# Designing a nanobody against a putative gamma-glutamylcyclotransferase

The target is a putative gamma-glutamylcyclotransferase from Gammaproteobacteria.

Target sequence: MSPTFVKLTCLAWFETMKHALFAYGTLQLPEMMQRLLGRPVEGVPATLEHYRSGLVARANFPGIVPDPGKTVNGSLLTGFRQEDLRRLDAYEGELYRRIRVEVRLAEPRSQIVKQCWVYCMAHWAQDRVTDTPWTIEWYRQEGAKGRLTYRS

Starting nanobody, numbered sequentially along its chain: EVQLVESGGGLVQAGGSLRLFCAASGFTVSKYNMAWLRQAPGKRREWVATIISIGITFYADSVKDRFTISRDNAKNTVSLQMNSLKPEDTAIYFCARAFSGFFSDDDDDFAYWGQGTQVTVSS

Backbone model:
């Protein structure tokens, strides 16, 4: 196999590799993915073990931090390219870091564990995660007042 | 060191337009999430608009379709074009560098702040 052929084949595979993300916050909103990526992203229910989630202090969005024995409910989203991850990284900003984790699918017929990305709190911000639950229902009723407005 | 300096405020009649500028030094605005917030007398600071590092913009419902956040990477500035101004838009306007693309009214979600520029909309 020529060096040129191997190089092009490897680059093509890396550029088309699909990534998965466990979302527990605003990235679960179809309107957010439409705004960030130009398309909605479907997900399936999943859980992340050994983390806890909560409302970030004085904010309307959640975070997670390591906490042995605790679990976080969320959605496993799939089909992300590397460029999509760059857009998500920009949205999450300096408050979060993207790491590799394993999540368990909640479907009754599967106990499947999947490797995926997740955004957890940056080390300097971990103390901002409170014991107050964050939910999409709370966010839509109380937390999101005017904050999801799109402009193109 | 990081500095943000707002300008362009002033007195304007209702229905008029005004453009605010935020000059940044000590960092490159296009690499960060930048926001405008405002504070009316006796009220809490409220979020107005955000432009994230990749150029996507977000607006508060109260200013949607009237205000436009933008940036000039060559001049390292962020601007806020304000059209169809109302007396309710009267406030001190602040430029800030945000830790995330999330929009928040809490000062702790923003790394750096400017000193603000006054906008007064007369009826």
């Amino acid at each position: 196999m020529s060096p040129t052929f191997v190089k092009l084949t490897c680059l093509a595979w890396f550029e088309t590799m699909k990534h998965a993300l466990f979302a527990y916050g605003t990235l679960q909103l179809p309107e957010m993915m439409q705004r960030l990526l130009g398309r909605p992203v479907e997900g399936v229910p999943a859980t992340l073990e050994h983390y806890r989630s909560g409302l970030v202090a004085r904010a309307n969005f959640p975070g997670i931090v390591p906490d042995p024995g605790k679990t976080v409910n969320g959605s496993l989203l799939t089909g992300f390219r590397q460029e999509d991850l760059r857009r998500l990284d920009a949205y999450e900003g300096e408050l979060y870091r993207r790491i590799r984790v394993e999540v368990r699918l909640a479907e009754p017929r599967s106990q499947i564990v999947k490797q995926c990305w997740v955004y957890c709190m940056a080390h300097w911000a971990q103390d901002r995660v409170t014991d107050t639950p964050w939910t999409i229902e709370w966010y839509r009723q109380e937390g999101a007042k005017g904050r999801l407005t799109y402009r193109s | 060191e990081v500095q943000l300096v707002e300008s362009g405020g002033g007195l304007v009649q209702a229905g008029g337009s005004l453009r605010l500028f935020c000059a940044a030094s000590g960092f490159t605005v296009s690499k960060y999430n930048m926001a405008w917030l405002r504070q009316a007398p006796g009220k809490r600071r409220e979020w107005v608009a955000t432009i994230i590092s990749i150029g996507i913009t977000f607006y508060a419902d109260s200013v949607k379709d009237r205000f436009t956040i933008s940036r000039d990477n060559a001049k390292n500035t962020v601007s806020l074009q304000m059209n169809s101004l109302k007396p309710e838009d009267t406030a001190i306007y602040f430029c800030a560098r945000a830790f995330s693309g999330f929009f928040s009214d809490d000062d702790d979600d923003f790394a750096y702040w400017g000193q603000g520029t006054q906008v007064t909309v007369s009826s």

Every structure and binding outcome here comes from computation, not experiment.

## The binder beside target Glu94

Binder Arg97, at the base of CDR3, only grazes target Glu94. Does Arg97Ala sacrifice predicted binding strength?

Yes, predicted strength falls, and the starting design remains the running best. The candidate cannot be placed reliably on the target. Since the arginine makes so little contact, it may matter by supporting the shape of CDR3.

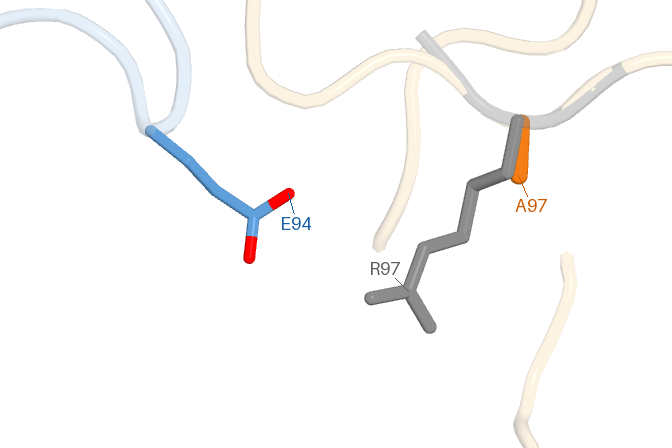
Arg97Ala is laid onto the earlier design's pose near target Glu94, with the old side chain gray, the new one orange and the target residue blue. In every panel, a dashed line is a polar contact in that particular model; the text follows the consensus of the predictions, so the two can differ.

Binder Tyr32 in CDR1 also brushes target Glu94. Is there any predicted binding benefit from Tyr32Phe?

Neither benefit nor harm is predicted, so Tyr32 stays. Phenylalanine makes the same glancing contact, suggesting that the hydroxyl contributes little.

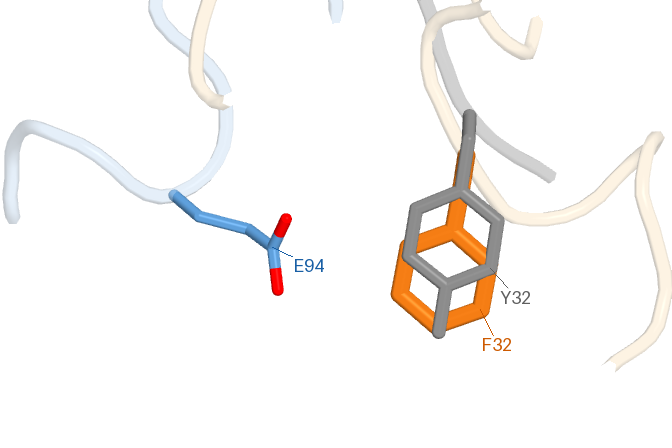
Tyr32Phe is shown beside target Glu94.

## CDR2 and the target's helices

Binder Thr57 lies just within reach of target Arg35, Thr149 and Arg151. Is modelled binding lost with Thr57Val?

No, it is predicted to be preserved, though without a gain the mutation is dropped. The Val57 backbone hydrogen-bonds to target Arg35, while binder Ile56 loses its packing against that arginine. The changes may offset each other.

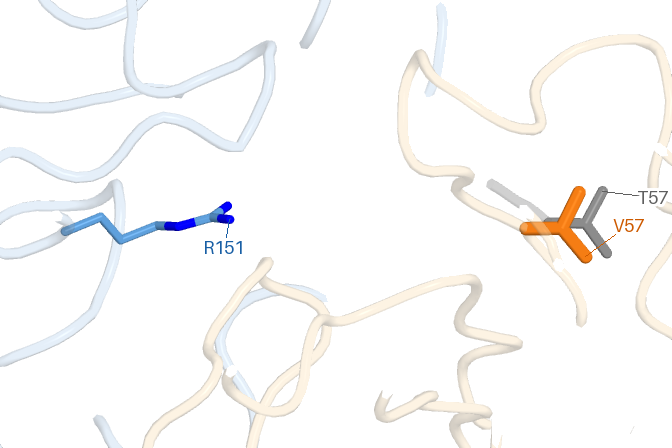
Thr57Val is shown near target Arg151.

Binder Ile52 rests against target Tyr91. Would Ile52Asp be preferred over the running best for engaging the target?

No, the running best is predicted to bind far better. The candidate has no dependable bound structure. Aspartate probably removes hydrophobic contact with the ring and introduces a charge that is costly to bury.

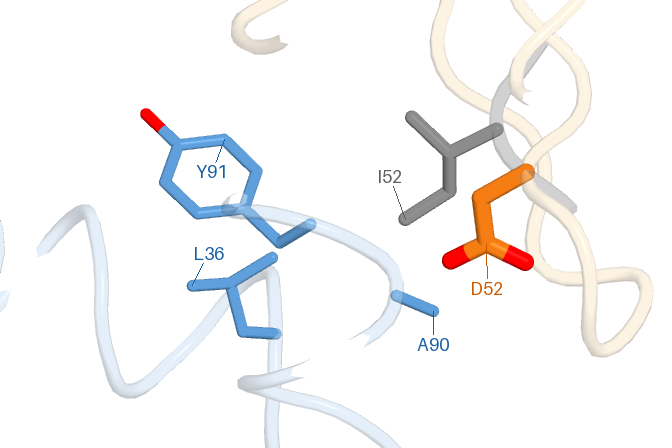
Ile52Asp is shown with target Leu36, Ala90 and Tyr91.

Binder Ile54 leans on target Arg87 and Ala90, a helical turn apart. How does Ile54Gln rate as a modification to binding?

It is most likely harmful, by the prediction, and is discarded. No trustworthy complex emerges. A longer, polar side chain plausibly suits the alanine's methyl group and the arginine's hydrocarbon stem poorly.

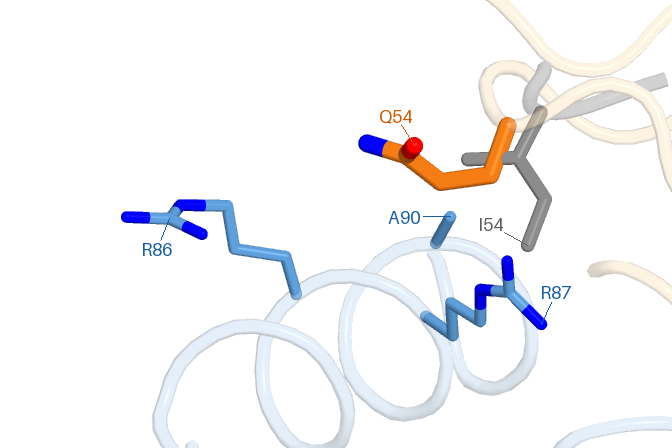
Ile54Gln is shown with target Arg86, Arg87 and Ala90.

## CDR1 at the helix backbone

Binder Asn33 hydrogen-bonds to the backbone of target Ala90. After Asn33His, how well is this binder expected to bind?

Probably less well than before, the model suggests, so Asn33 stays. The candidate's position on the target is uncertain. Histidine can form hydrogen bonds, but its larger ring may not reproduce asparagine's geometry.

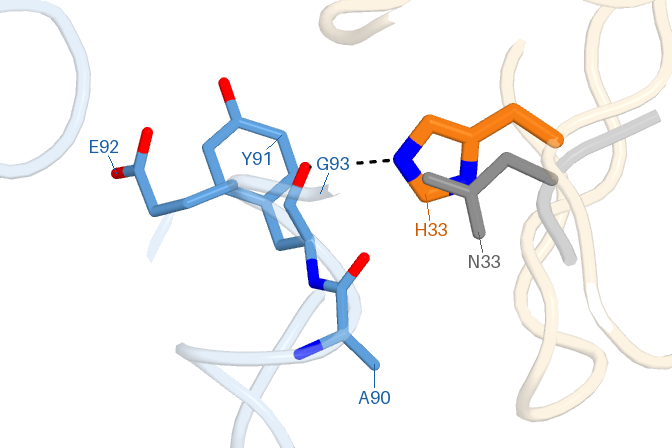
Asn33His is shown with target Ala90, Tyr91, Glu92 and Gly93.

## CDR3 and the target's loops

Binder Arg97 still makes only marginal contact with target Glu94. Does Arg97Gly sacrifice predicted binding strength?

Yes, computed strength declines, and Arg97 is retained. As with alanine, no convincing complex results. Both mutations strip away the long side chain, which fits a structural role, although the target contacts alone do not explain the loss.

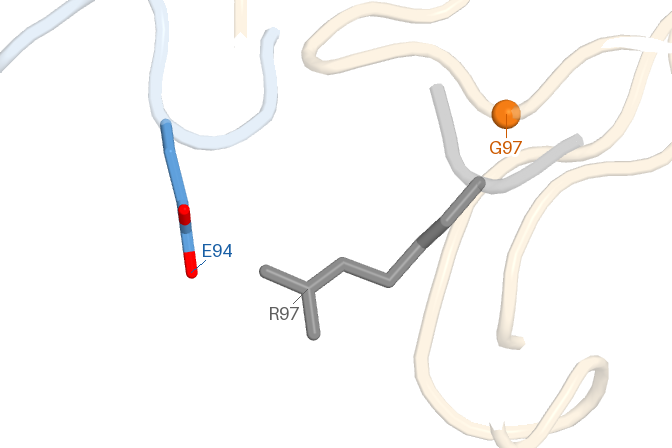
Arg97Gly is shown near target Glu94.

Binder Phe99 forms backbone-to-backbone hydrogen bonds with target Glu94 and Leu95, and lies against both and target Trp124. Does Phe99Tyr bring any predicted binding benefit?

It brings no predicted benefit and no harm, leaving the running best unchanged. Tyr99 keeps the Glu94 and Trp124 interactions but loses those with Leu95, while binder Ile52 gains contact with target Ala90. The hydroxyl appears to be tolerated without finding a useful partner.

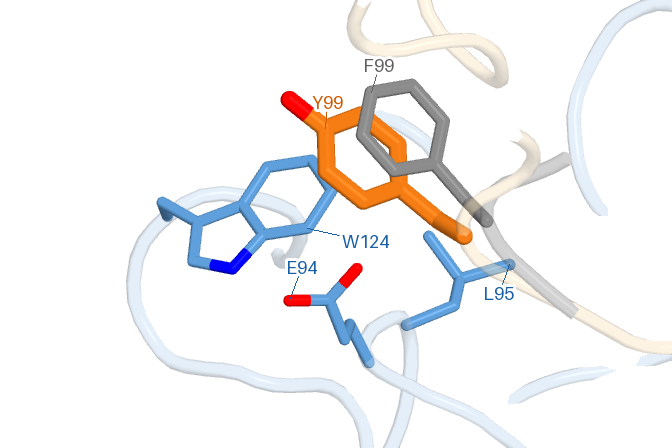
Phe99Tyr is shown with target Glu94, Leu95 and Trp124.

Binder Phe103 sits against target Arg147 and Leu148. Is modelled binding lost with Phe103Tyr?

No, modelled binding holds about level, and the mutation is not adopted. Tyr103 keeps Arg147 and trades Leu148 for target Asn60, while binder Phe102 trades target Tyr96 for Met32. The packing seems to be redistributed with little net effect.

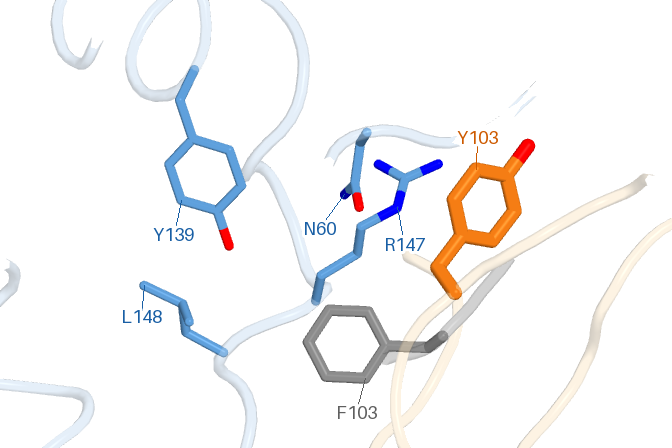
Phe103Tyr is shown with target Asn60, Tyr139, Arg147 and Leu148.

## The patch around target Ala90

Binder Ile54 covers target Arg87 and Ala90. Would Ile54Val be preferred over the running best for engaging the target?

Yes, it is predicted to bind far better and becomes the running best. Val54 keeps the same partners, while binder Ile52 gains contact with target Ala90 and binder Phe58 with target Leu36. Unlike glutamine, valine is compact and nonpolar, and being a carbon smaller than isoleucine may let CDR2 settle more snugly.

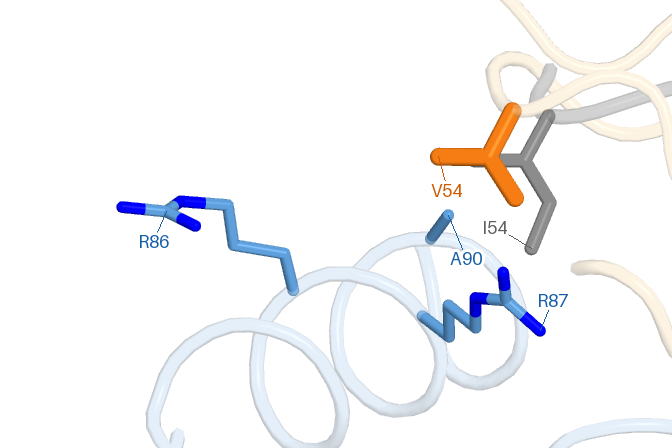
Ile54Val is shown with target Arg86, Arg87 and Ala90.

With Val54 carried forward, binder Asn33 still hydrogen-bonds to the target's Ala90 backbone. How does Asn33Leu rate as a modification to binding?

It is most likely very harmful to predicted binding and is discarded. Leu33 merely skims target Ala90, Tyr91 and Gly93, and binder Asp105 loses its salt bridge to target Arg147. Leucine's side chain cannot hydrogen-bond. Taken with the histidine result, this suggests that the site needs a small, precisely placed polar group.

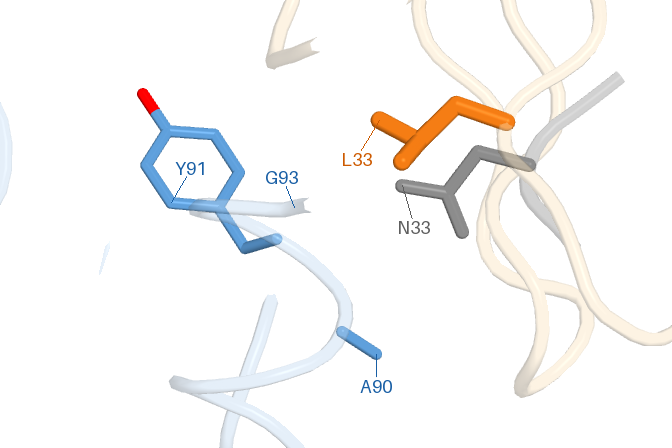
Asn33Leu is shown with target Ala90, Tyr91 and Gly93.

Binder Ile52 now touches both Ala90 and Tyr91 of the target. After Ile52Phe, how well is this binder expected to bind?

Probably far less well, according to the prediction, so Ile52 stays. The model finds no reliable bound arrangement, perhaps because the ring crowds the helix. Given the aspartate result, both shape and nonpolar character seem to matter.

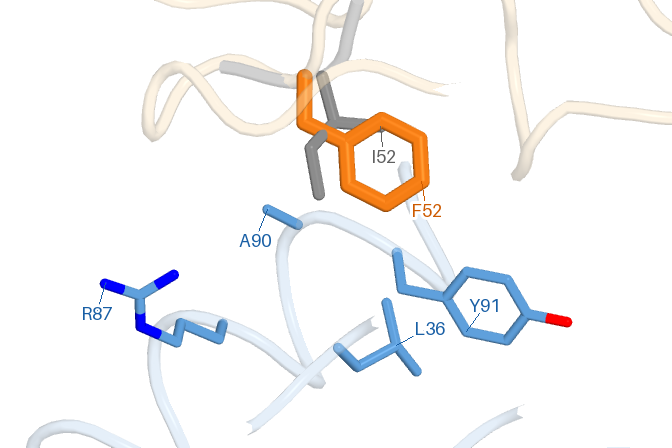
Ile52Phe is shown with target Leu36, Arg87, Ala90 and Tyr91.

## The aromatic residues of CDR3

In the running best, binder Phe103 rests on target Leu148. Does Phe103Glu sacrifice predicted binding strength?

No, predicted strength improves, and Glu103 joins Val54 in the running best. The glutamate hydrogen-bonds to target Asn60 and Tyr139 and lies against target Arg147. Its carboxylate probably satisfies polar groups that neither phenylalanine nor tyrosine bonds to, and the nearby positive charge may help.

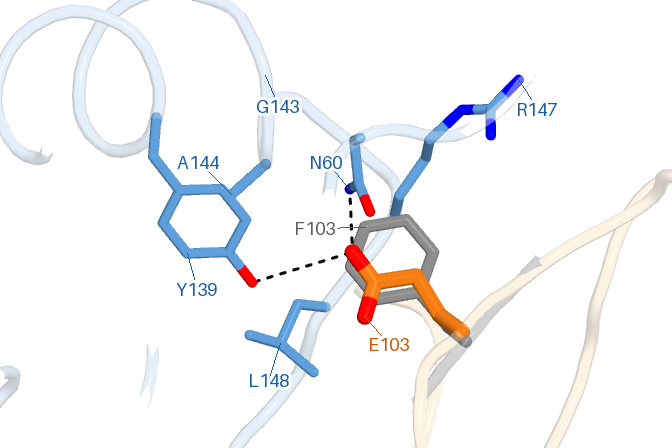
Phe103Glu is shown with target residues including Asn60, Tyr139, Arg147 and Leu148.

Binder Phe102 nestles among target Phe61, Tyr91, Glu92 and Tyr96. Is there any predicted binding benefit from Phe102Trp?

None. It is a large predicted liability, and Phe102 stays. Trp102 keeps those neighbours and even adds a hydrogen bond to Glu92. However, target Leu95 loses its backbone bond with binder Phe99 and its contact with binder Ser100, and binder Asp61 stops packing against target Gly146. The larger ring may displace the surrounding loop, costing more than the new bond repays.

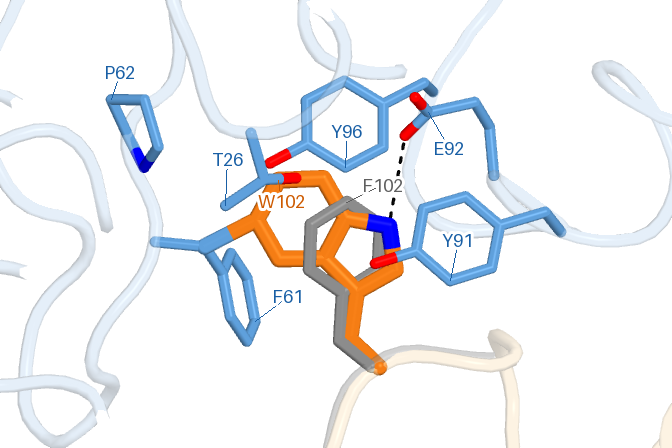
Phe102Trp is shown with target residues including Phe61, Tyr91, Glu92 and Tyr96.

Binder Phe99 now bonds backbone to backbone with target Glu94 and Leu95, and presses against target Glu94 and Trp124. Is modelled binding lost with Phe99Leu?

No, it is predicted to be preserved, and the running best stands. Leu99 keeps all these interactions, although binder Asp61 loses a hydrogen bond to target Thr149 and binder Asp106 a salt bridge to target Arg128. With tyrosine also tolerated, backbone bonding and some hydrophobic bulk seem to matter more than a particular ring.

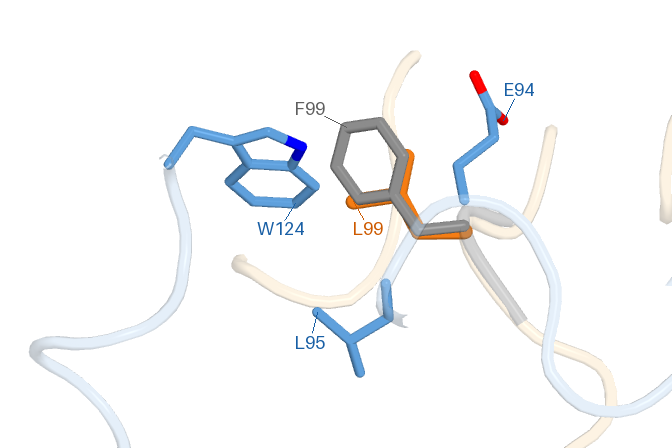
Phe99Leu is shown with target Glu94, Leu95 and Trp124.

## The whole interface

The best design overall is Ile54Val+Phe103Glu. It is predicted to bind far better than the starting nanobody, with a confidently modelled interface.

Final sequence: EVQLVESGGGLVQAGGSLRLFCAASGFTVSKYNMAWLRQAPGKRREWVATIISVGITFYADSVKDRFTISRDNAKNTVSLQMNSLKPEDTAIYFCARAFSGFESDDDDDFAYWGQGTQVTVSS

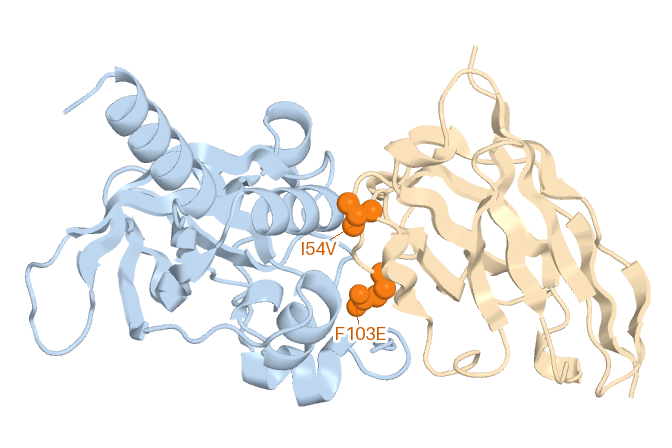
The final complex shows the target in pale blue and the binder in pale orange, with the Ile54Val+Phe103Glu side chains as orange spheres.

Against the target's Arg87, Ala90 and Tyr91, the predictions favor closely fitted aliphatic side chains: isoleucine at binder position 52 and the smaller valine at 54. They favor binder Asn33 for its hydrogen bond to the helix backbone, and binder Arg97, probably for loop support.

In CDR3, they favor Phe102 among the target's aromatic residues and Glu103 facing target Asn60, Tyr139 and Arg147. Binder position 99 bonds through its backbone and accepts phenylalanine, tyrosine or leucine. Binder aspartates 105, 106, 108 and 109 form modelled salt bridges with target arginines, though no candidate tests them directly.

The predictions argue against larger rings at binder positions 52 and 102, aspartate at 52, glutamine at 54, histidine or leucine at 33, and cutting back the side chain at 97.